# Tuning a nanobody against an SMI1/KNR4 family protein

The target is an SMI1/KNR4 family protein from Pirellulaceae, or possibly one domain of it: MTLRDDEILEVFRELPGHRGSSAAELDATEKLLGIKFPVQYREFMELDSNRLCIAEIAAPLSHLAKLHVCATELLERDGFEFRLQADDVVFAWDEIYAFLFFKADGSNDPATWMFNYNDSESDGKPVVISESLTGYFTDRLRQYLNLSWH

The starting binder is a 125-residue nanobody: QVQLVESGGGSVQAGGSLRLSCAASGRTDSIKLTAWFRQAPGKERENVAVISTRTGRTYYAESVKGRFTISRDNAKNTVYLQMNSLKPEDTAVYYCAALEFNFPIYYSDDFVDYWGQGTQVTVSS

Modelled complex:
Amino acid sequence: MTLRDDEILEVFRELPGHRGSSAAELDATEKLLGIKFPVQYREFMELDSNRLCIAEIAAPLSHLAKLHVCATELLERDGFEFRLQADDVVFAWDEIYAFLFFKADGSNDPATWMFNYNDSESDGKPVVISESLTGYFTDRLRQYLNLSWH
Amino acid sequence: QVQLVESGGGSVQAGGSLRLSCAASGRTDSIKLTAWFRQAPGKERENVAVISTRTGRTYYAESVKGRFTISRDNAKNTVYLQMNSLKPEDTAVYYCAALEFNFPIYYSDDFVDYWGQGTQVTVSS
């Protein structure tokens, strides 16, 4: 039986030992990046950024500025035409394969984009992998919870 | 906290093979990526190959693709670099590197958390 998205989030919220980011840490990171985080990003990170980091679903807040720099340098060095904007937040790196970002454009729950730089069939453009951050986190948490279950 | 010790370097004629080993000790459960870098005289250090601890996925620099193979023995906490069809331009000091987080290691060594001391590989004509 496959759980619905809200059922997955309920299971995640009920796990013991949550260790999330503080509001102060999130505020400091917003100031550093010159952006405002979406409400849904703040809520997931406040709930359990530690577990999200261990599961490789989201990077630690302390890495976000450097991830943006690395993604920018990668795009330039490898000759891609796509360019990150200042309001793009590179928040996860999918191993040696892709980086993931959302646009901090005032939306509470923006789409999640992926740029695949290590796939020979990529056309050098980012693609939407979820219509919302909630959808992205739920989908990746489903995988994590299934692997951690027994 | 983590120590990396390389071995297996040496001299070989062009066309030969060598197998480098990188043994990790200490708190190795935190390692997400392991990589080999190399530095030839007068050149910048460059990434040669990367392997993910979780998935086993690999990356190779174009100059070594098809000739080098990176692999991991989970039981021994050891990563290997099998180098076949060696060329004089492969002559370099080879370094093992480890990262505790997934970063774009093959574009920047700034993210490397632990380095080995290096092992010399010399390929003669």
């Amino acid at each position: 039986m496959t759980l619905r998205d809200d059922e997955i989030l309920e299971v995640f919220r009920e796990l013991p030992g949550h260790r999330g980011s503080s509001a102060a840490e999130l505020d400091a990171t917003e100031k550093l990046l010159g952006i405002k985080f979406p409400v849904q990003y703040r809520e997931f990170m406040e709930l359990d950024s530690n577990r999200l980091c261990i599961a490789e679903i989201a990077a630690p807040l302390s890495h976000l500025a450097k991830l943006h720099v690395c993604a920018t340098e990668l795009l330039e060095r490898d000759g891609f035409e796509f360019r990150l904007q200042a309001d793009d937040v590179v928040f996860a790196w999918d191993e040696i394969y892709a980086f993931l970002f959302f646009k901090a454009d005032g939306s509470n729950d923006p789409a999640t984009w992926m740029f695949n730089y290590n796939d020979s069939e990529s056309d050098g453009k980012p693609v939407v992998i979820s219509e919302s951050l909630t959808g992205y986190f739920t989908d990746r948490l489903r995988q994590y919870l299934n692997l951690s279950w027994h | 906290q983590v120590q990396l010790v390389e071995s297996g370097g040496g001299s070989v004629q062009a066309g030969g093979s060598l197998r480098l080993s990188c043994a990790a000790s200490g708190r190795t459960d935190s390692i997400k990526l392991t990589a080999w870098f190399r530095q030839a005289p007068g050149k910048e250090r460059e990434n040669v190959a990367v392997i993910s601890t979780r998935t086993g996925r690999t990356y190779y620099a174009e100059s070594v693709k098809g000739r080098f193979t990176i692999s991991r023995d989970n039981a021994k906490n050891t990563v290997y670099l099998q180098m076949n069809s060696l060329k004089p331009e492969d002559t370099a000091v080879y370094y093992c590197a480890a990262l505790e987080f997934n970063f774009p290691i093959y574009y920047s060594d700034d993210f490397v958390d632990y380095w080995g001391q290096g092992t010399q590989v010399t390929v003669s004509s």

The target site has a helical part (C53, I54, H63, K66, L67, C70, E73, L74, R77), strand residues W93 and D94, and loop residues E56, P60, E95, I96 and Y97. It offers acidic side chains, hydrophobic surface and some positive charge. The nanobody's CDR1 and CDR2 face mainly E56 and E95, while CDR3 reaches across the helical part.

All structures and binding effects here are predicted by computer, not measured. Numbering runs sequentially along each chain, without an antibody scheme. Each mutant is made from and compared with the template, meaning the best design so far.

## 1. S52R

Binder S52, in CDR2, hydrogen-bonds to target E95. Note that S52R weakens predicted affinity. No reliable pose emerges, so the new contacts are unknown. Arginine complements glutamate in charge, but may be too long for a spot where serine already reaches.

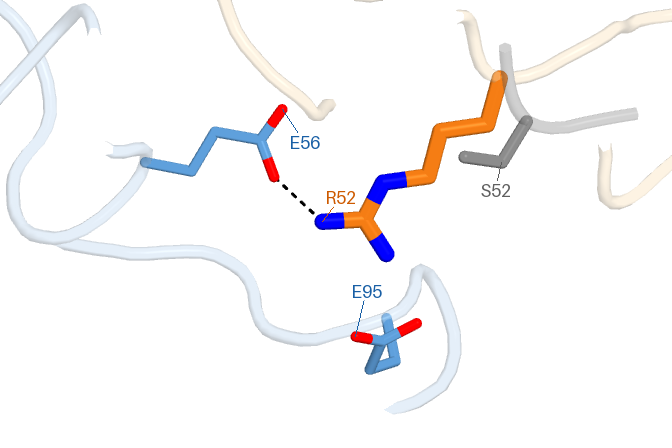
S52R near target E56 and E95, with the old side chain gray, the new one orange and target residues blue. In every panel, a dashed line is a polar contact in that particular model; the text follows the consensus of the predictions, so the two can differ.

## 2. N102P

N102, in CDR3, hydrogen-bonds to target E56 and rests against E95. The variant's modelled grip is about the same as before. Proline cannot donate that bond but packs against both glutamates. Binder K32 trades its E56 salt bridge for a hydrogen bond to the target's I54 backbone, and these adjustments may offset the loss.

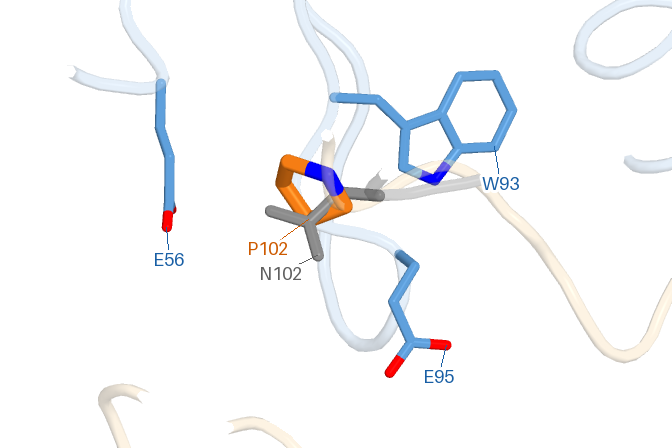
N102P with target E56, W93 and E95.

## 3. S52Y/Y106F/Y107F/D110S

S52 bonds to target E95. In CDR3, Y106 stacks against and hydrogen-bonds to target Y117, while Y107 and D110 only graze R77 and K66, respectively. Following these mutations, the complex is predicted to be less stable, and its geometry is uncertain. Crowding at 52 would fit the S52R result, but any of the four could contribute.

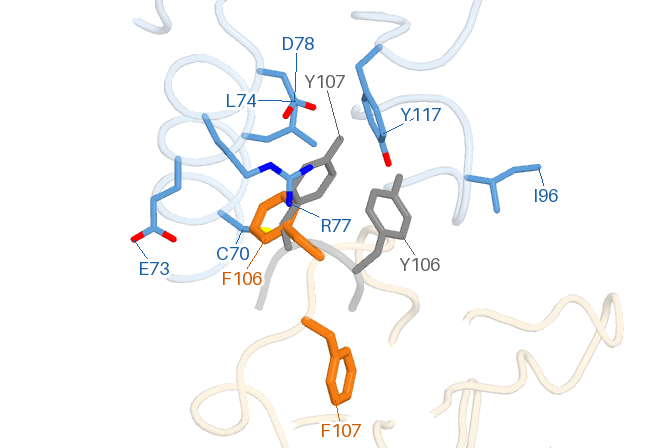
Y106F and Y107F with target residues including L74, R77, I96 and Y117.

## 4. T58Q

T58, in CDR2, just brushes target I96. T58Q leaves predicted affinity essentially as is. Glutamine makes equally little contact, suggesting that this side chain is peripheral, although binder Y107 now leans on target R77.

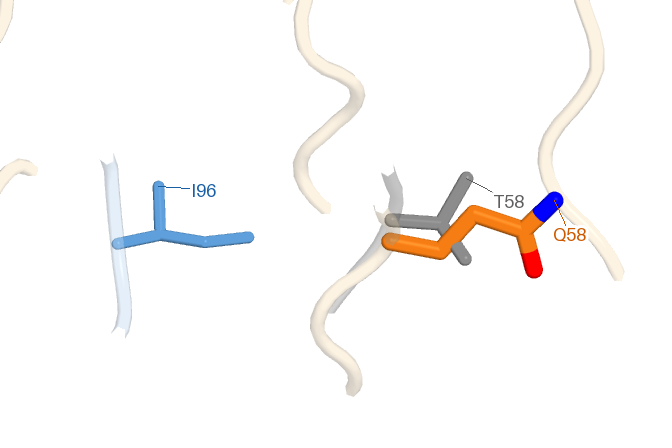
T58Q beside target I96.

## 5. K32Y/R54H/F101W/Y107R

K32 in CDR1 forms a salt bridge with target E56, and R54 in CDR2 bridges to E56 and E95. In CDR3, F101 covers P60 and H63, and Y107 skims R77. This variant's computed grip is looser, with no trustworthy pose. Removing positive charge opposite the glutamates and adding it near target R77 both look unfavorable, but the effects cannot be separated.

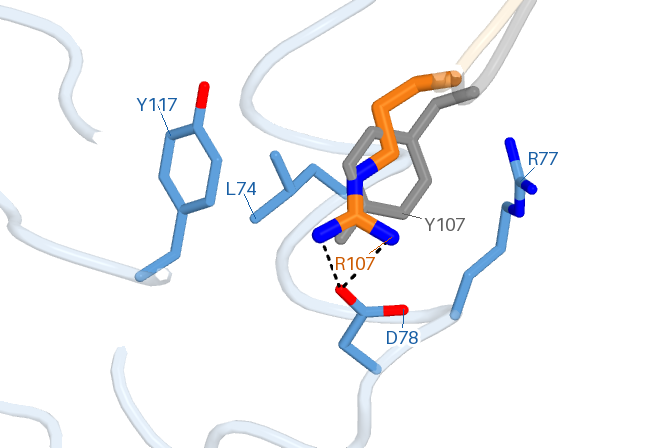
Y107R with target L74, R77, D78 and Y117.

## 6. F111W

F111, in CDR3, lies against target K66 and C70. Following F111W, the modelled complex is about equally stable. Tryptophan keeps K66 and exchanges C70 for H63, while binder Y107 picks up R77. The larger ring seems to move contact around without adding value.

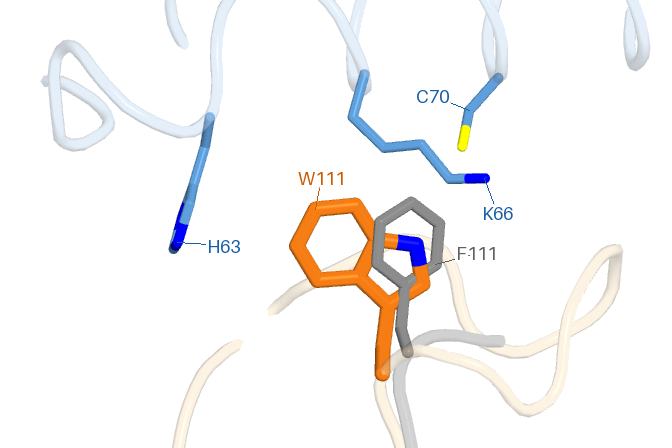
F111W with target H63, K66 and C70.

## 7. F101I

F101 sits on target P60 and H63. Expected affinity hardly changes with F101I. Isoleucine only grazes H63, and binder F111 loses touch with C70, so the ring at 101 appears dispensable in this template.

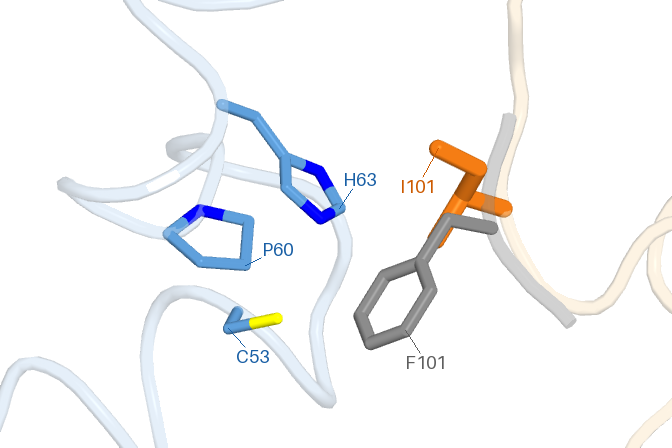
F101I with target C53, P60 and H63.

## 8. R54K

Binder R54 pairs with target E56 and E95. The R54K variant's predicted grip is no tighter or looser, although lysine scarcely reaches either glutamate. The retained positive charge may be enough, or new contacts may compensate: the binder's T58 backbone bonds to target N118, and Y107 meets R77.

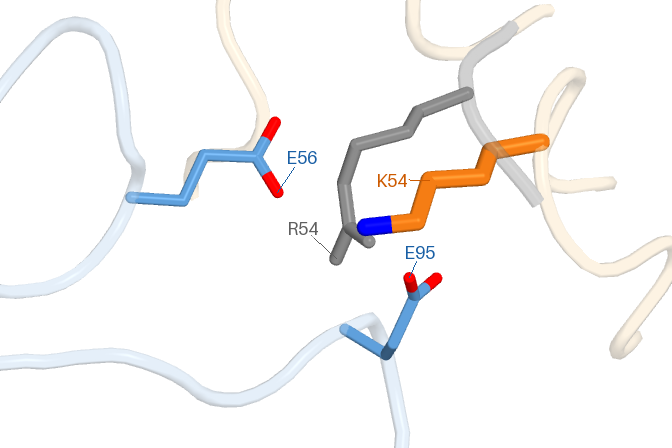
R54K opposite target E56 and E95.

## 9. L99A/F101Y/Y106F/S108D

All four positions are in CDR3. L99 and S108 have no lasting target contact, F101 touches P60 and H63, and Y106 engages Y117. Following these mutations, the complex is predicted to be far more stable, and this mutant becomes the template.

D108 forms a salt bridge with target K66, and F106 settles on hydrophobic L74 and I96. Y101 keeps P60, while A99 still makes no regular contact. Elsewhere, binder R54 gains a bridge to D94, and K32 swaps its E56 bridge for the I54 backbone. The new charge pair and nonpolar packing are plausible causes, but neither is tested alone.

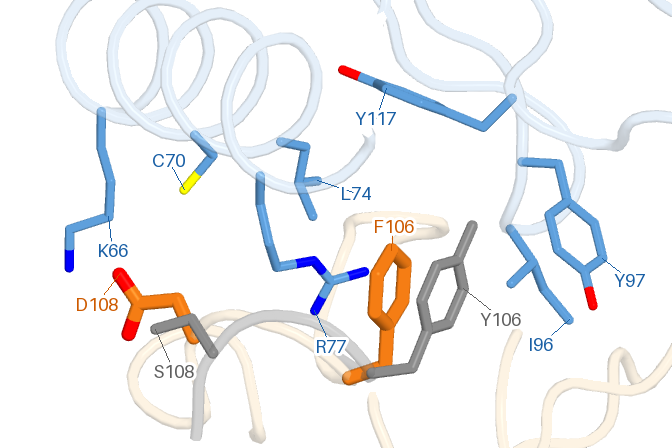
Y106F and S108D with target residues including K66, L74, I96 and Y117.

## 10. Y101W/N102S/F103Y/D108P

In the new template, Y101 touches target P60, and N102 bonds to E56 and the I96 backbone. F103 spreads over A59, P60, H63, L67 and W93, and D108 pairs with K66. Together, these mutations weaken predicted affinity.

W101 reaches P60 and H63, S102 still bonds to E56, and Y103 bonds to H63. P108, however, leaves K66, binder D109 comes close to the like-charged target E73, and R54 loses D94. Poorer charge pairing may outweigh the new contacts, though no single mutation can be blamed.

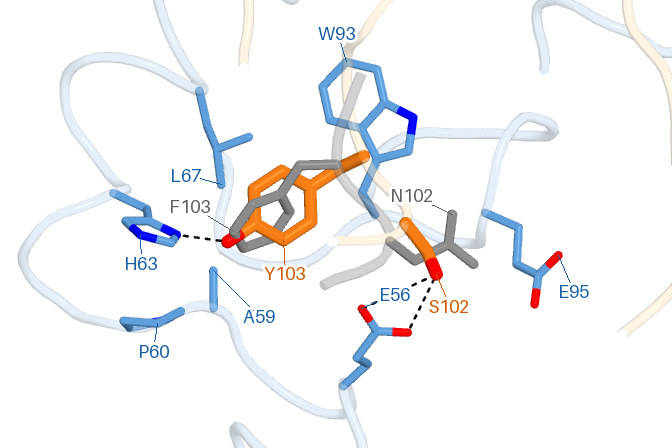
F103Y and N102S with target residues including E56, H63, L67 and W93.

## 11. S52Y/R54M/N102G/F111D

S52, R54 and N102 make polar contacts around target E56, D94 and E95, while F111 covers H63, K66, L67 and C70. The variant's modelled grip is far looser, and no dependable pose is found. The set strips partners from the acidic patch, adds bulk at 52 and puts a charge against partly nonpolar surface, any of which could hurt.

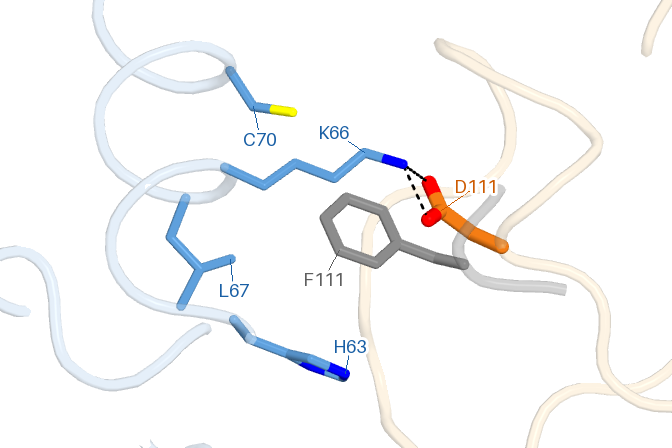
F111D with target H63, K66, L67 and C70.

## 12. F111L

The template's F111 spans target H63, K66, L67 and C70. Following F111L, the complex is predicted to be more stable, so the leucine is carried forward. It packs against K66 alone, and the contacts do not explain the gain. Perhaps a smaller hydrophobic side chain fits more easily beside the helix.

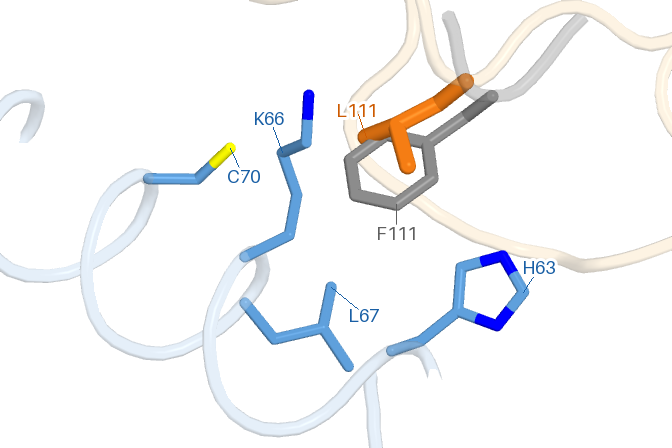
F111L with target H63, K66, L67 and C70.

## 13. F103S

F103, in CDR3, now lies across target A59, P60, H63 and L67. Note that F103S improves predicted affinity, and it joins the template.

Serine gives up that packing, and its backbone hydrogen-bonds to the backbone of target E95. Binder K32 and R57 gain salt bridges to E56 and E95, respectively, and N102 reaches W93, although a few CDR2 contacts are lost. Removing the ring may let the loop sit closer to the acidic patch.

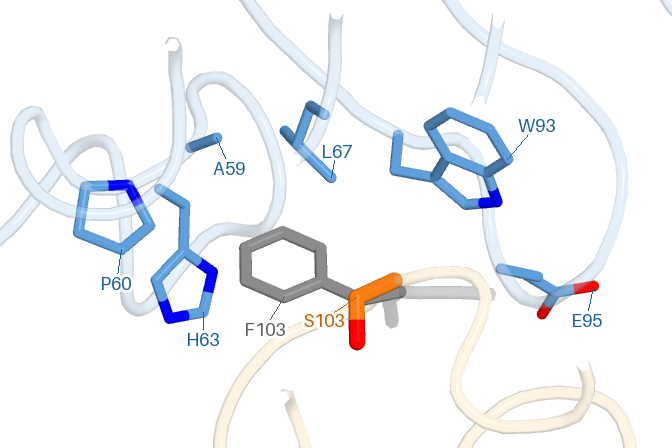
F103S with target A59, P60, H63, L67, W93 and E95.

## 14. F106Y

F106 rests on target L74 and I96. The F106Y variant's computed grip is much as before. Tyrosine keeps both contacts, while the S103 backbone bond to E95 disappears and binder T58 gains one to Y97. The hydroxyl seems to matter little here, which cautions against crediting Y106F alone for mutant 9.

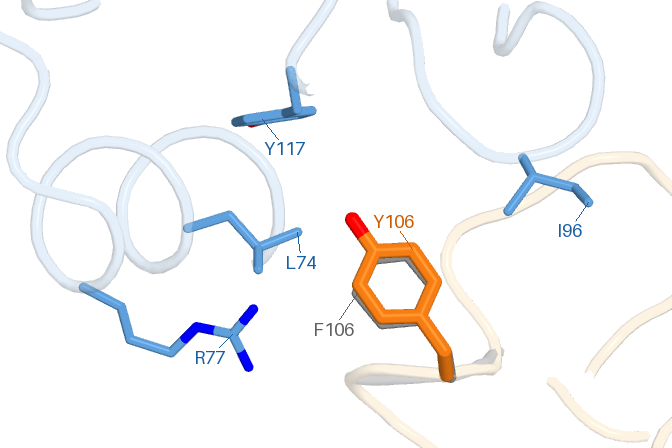
F106Y with target L74, R77, I96 and Y117.

## 15. P104Y

P104, in CDR3, nestles against target L67, C70 and W93. Following P104Y, the modelled complex is far less stable. The nanobody shifts, with tyrosine touching A59 and W93 instead. Binder K32 loses its bond to the I54 backbone, and R54 loses its E56 bridge. Proline probably supplies both a compact fit and a loop shape that tyrosine cannot reproduce.

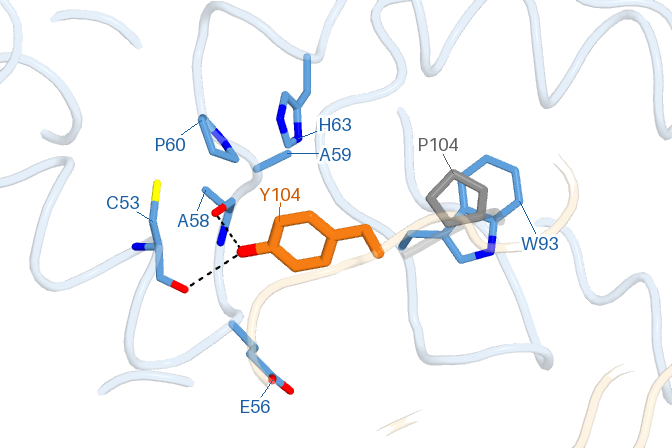
P104Y, with the old binder laid onto the new pose, near target residues including E56, A59 and W93.

## 16. T55V

T55, in CDR2, touches and hydrogen-bonds to target E95. T55V leaves expected affinity about where it was. Valine has a similar shape and keeps the packing without the bond. Binder K32 and R57 lose salt bridges, but R54 and R57 now pack against E95, which may compensate.

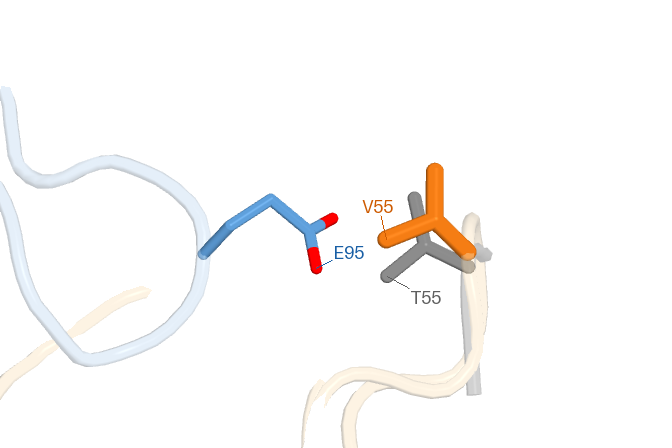
T55V beside target E95.

## 17. F106W

The template's F106 contacts target L74 and I96. The F106W variant's predicted grip is neither tighter nor looser. Tryptophan stays on L74 and hydrogen-bonds to the I96 backbone, while binder S103 loses its backbone bond to E95. This spot seems to accept any of the aromatic rings tried.

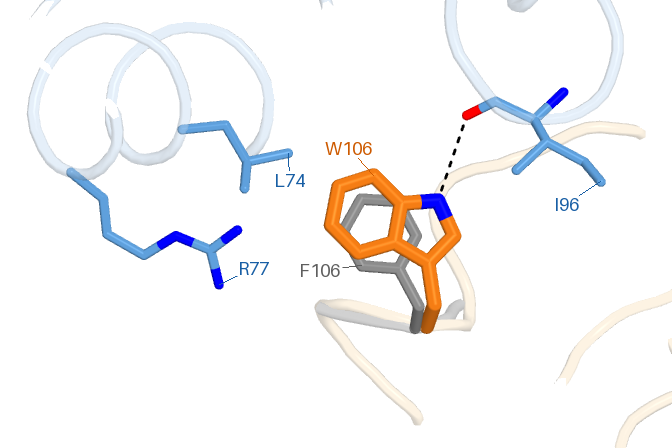
F106W with target L74, R77 and I96.

## 18. D110E

D110, in CDR3, forms a salt bridge with target K66 in this template. Following D110E, the computed complex is about equally stable. Glutamate makes the same bridge, presumably because the flexible lysine accommodates either length.

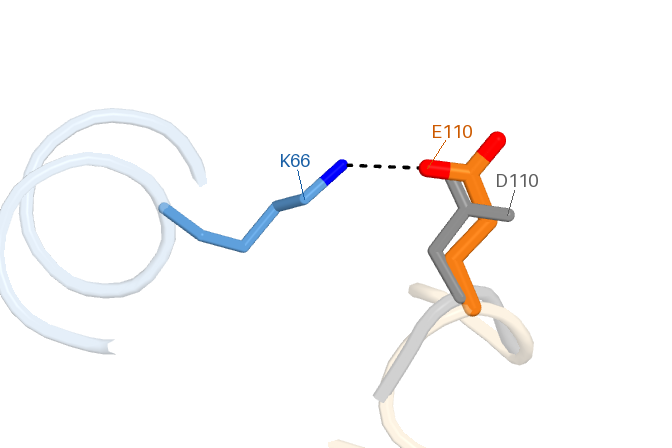
D110E opposite target K66.

## The resulting design

The best design is mutant 13, carrying L99A/F101Y/F103S/Y106F/S108D/F111L: QVQLVESGGGSVQAGGSLRLSCAASGRTDSIKLTAWFRQAPGKERENVAVISTRTGRTYYAESVKGRFTISRDNAKNTVYLQMNSLKPEDTAVYYCAAAEYNSPIFYDDDLVDYWGQGTQVTVSS

All its mutations lie in CDR3. It is predicted to bind far better than the starting nanobody, and its interface is modelled with confidence.

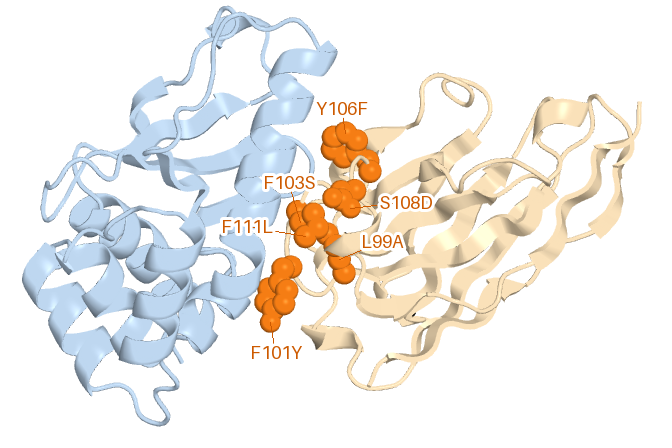
The final complex, with the target pale blue, the binder pale orange and side chains that differ from the start as orange spheres.

## What this target wants

At target E56 and E95, the predictions favor positive charges and hydrogen-bond donors, supplied by binder K32, S52, R54, T55, R57 and N102. Individual bonds can be spared, as R54K, T55V and N102P suggest in their respective templates. Position 52 appears to need a small side chain, since every mutant with a large one fares worse.

On the hydrophobic surface, they favor proline at binder 104 against target L67, C70 and W93, and an aromatic at 106 against L74 and I96. Binder V50 and Y59 also cover I96, Y101 covers C53, P60 and H63, and Y107 lies along the helix and bonds to E73. Target K66 is met by acids at binder 108 and 110, though the benefit of D108 is never isolated.

More bulk is not a dependable route: serine at 103 and leucine at 111 each beat phenylalanine in single mutants. The predictions argue against crowding position 52, replacing P104 with a large ring, or removing several partners of the acidic patch at once.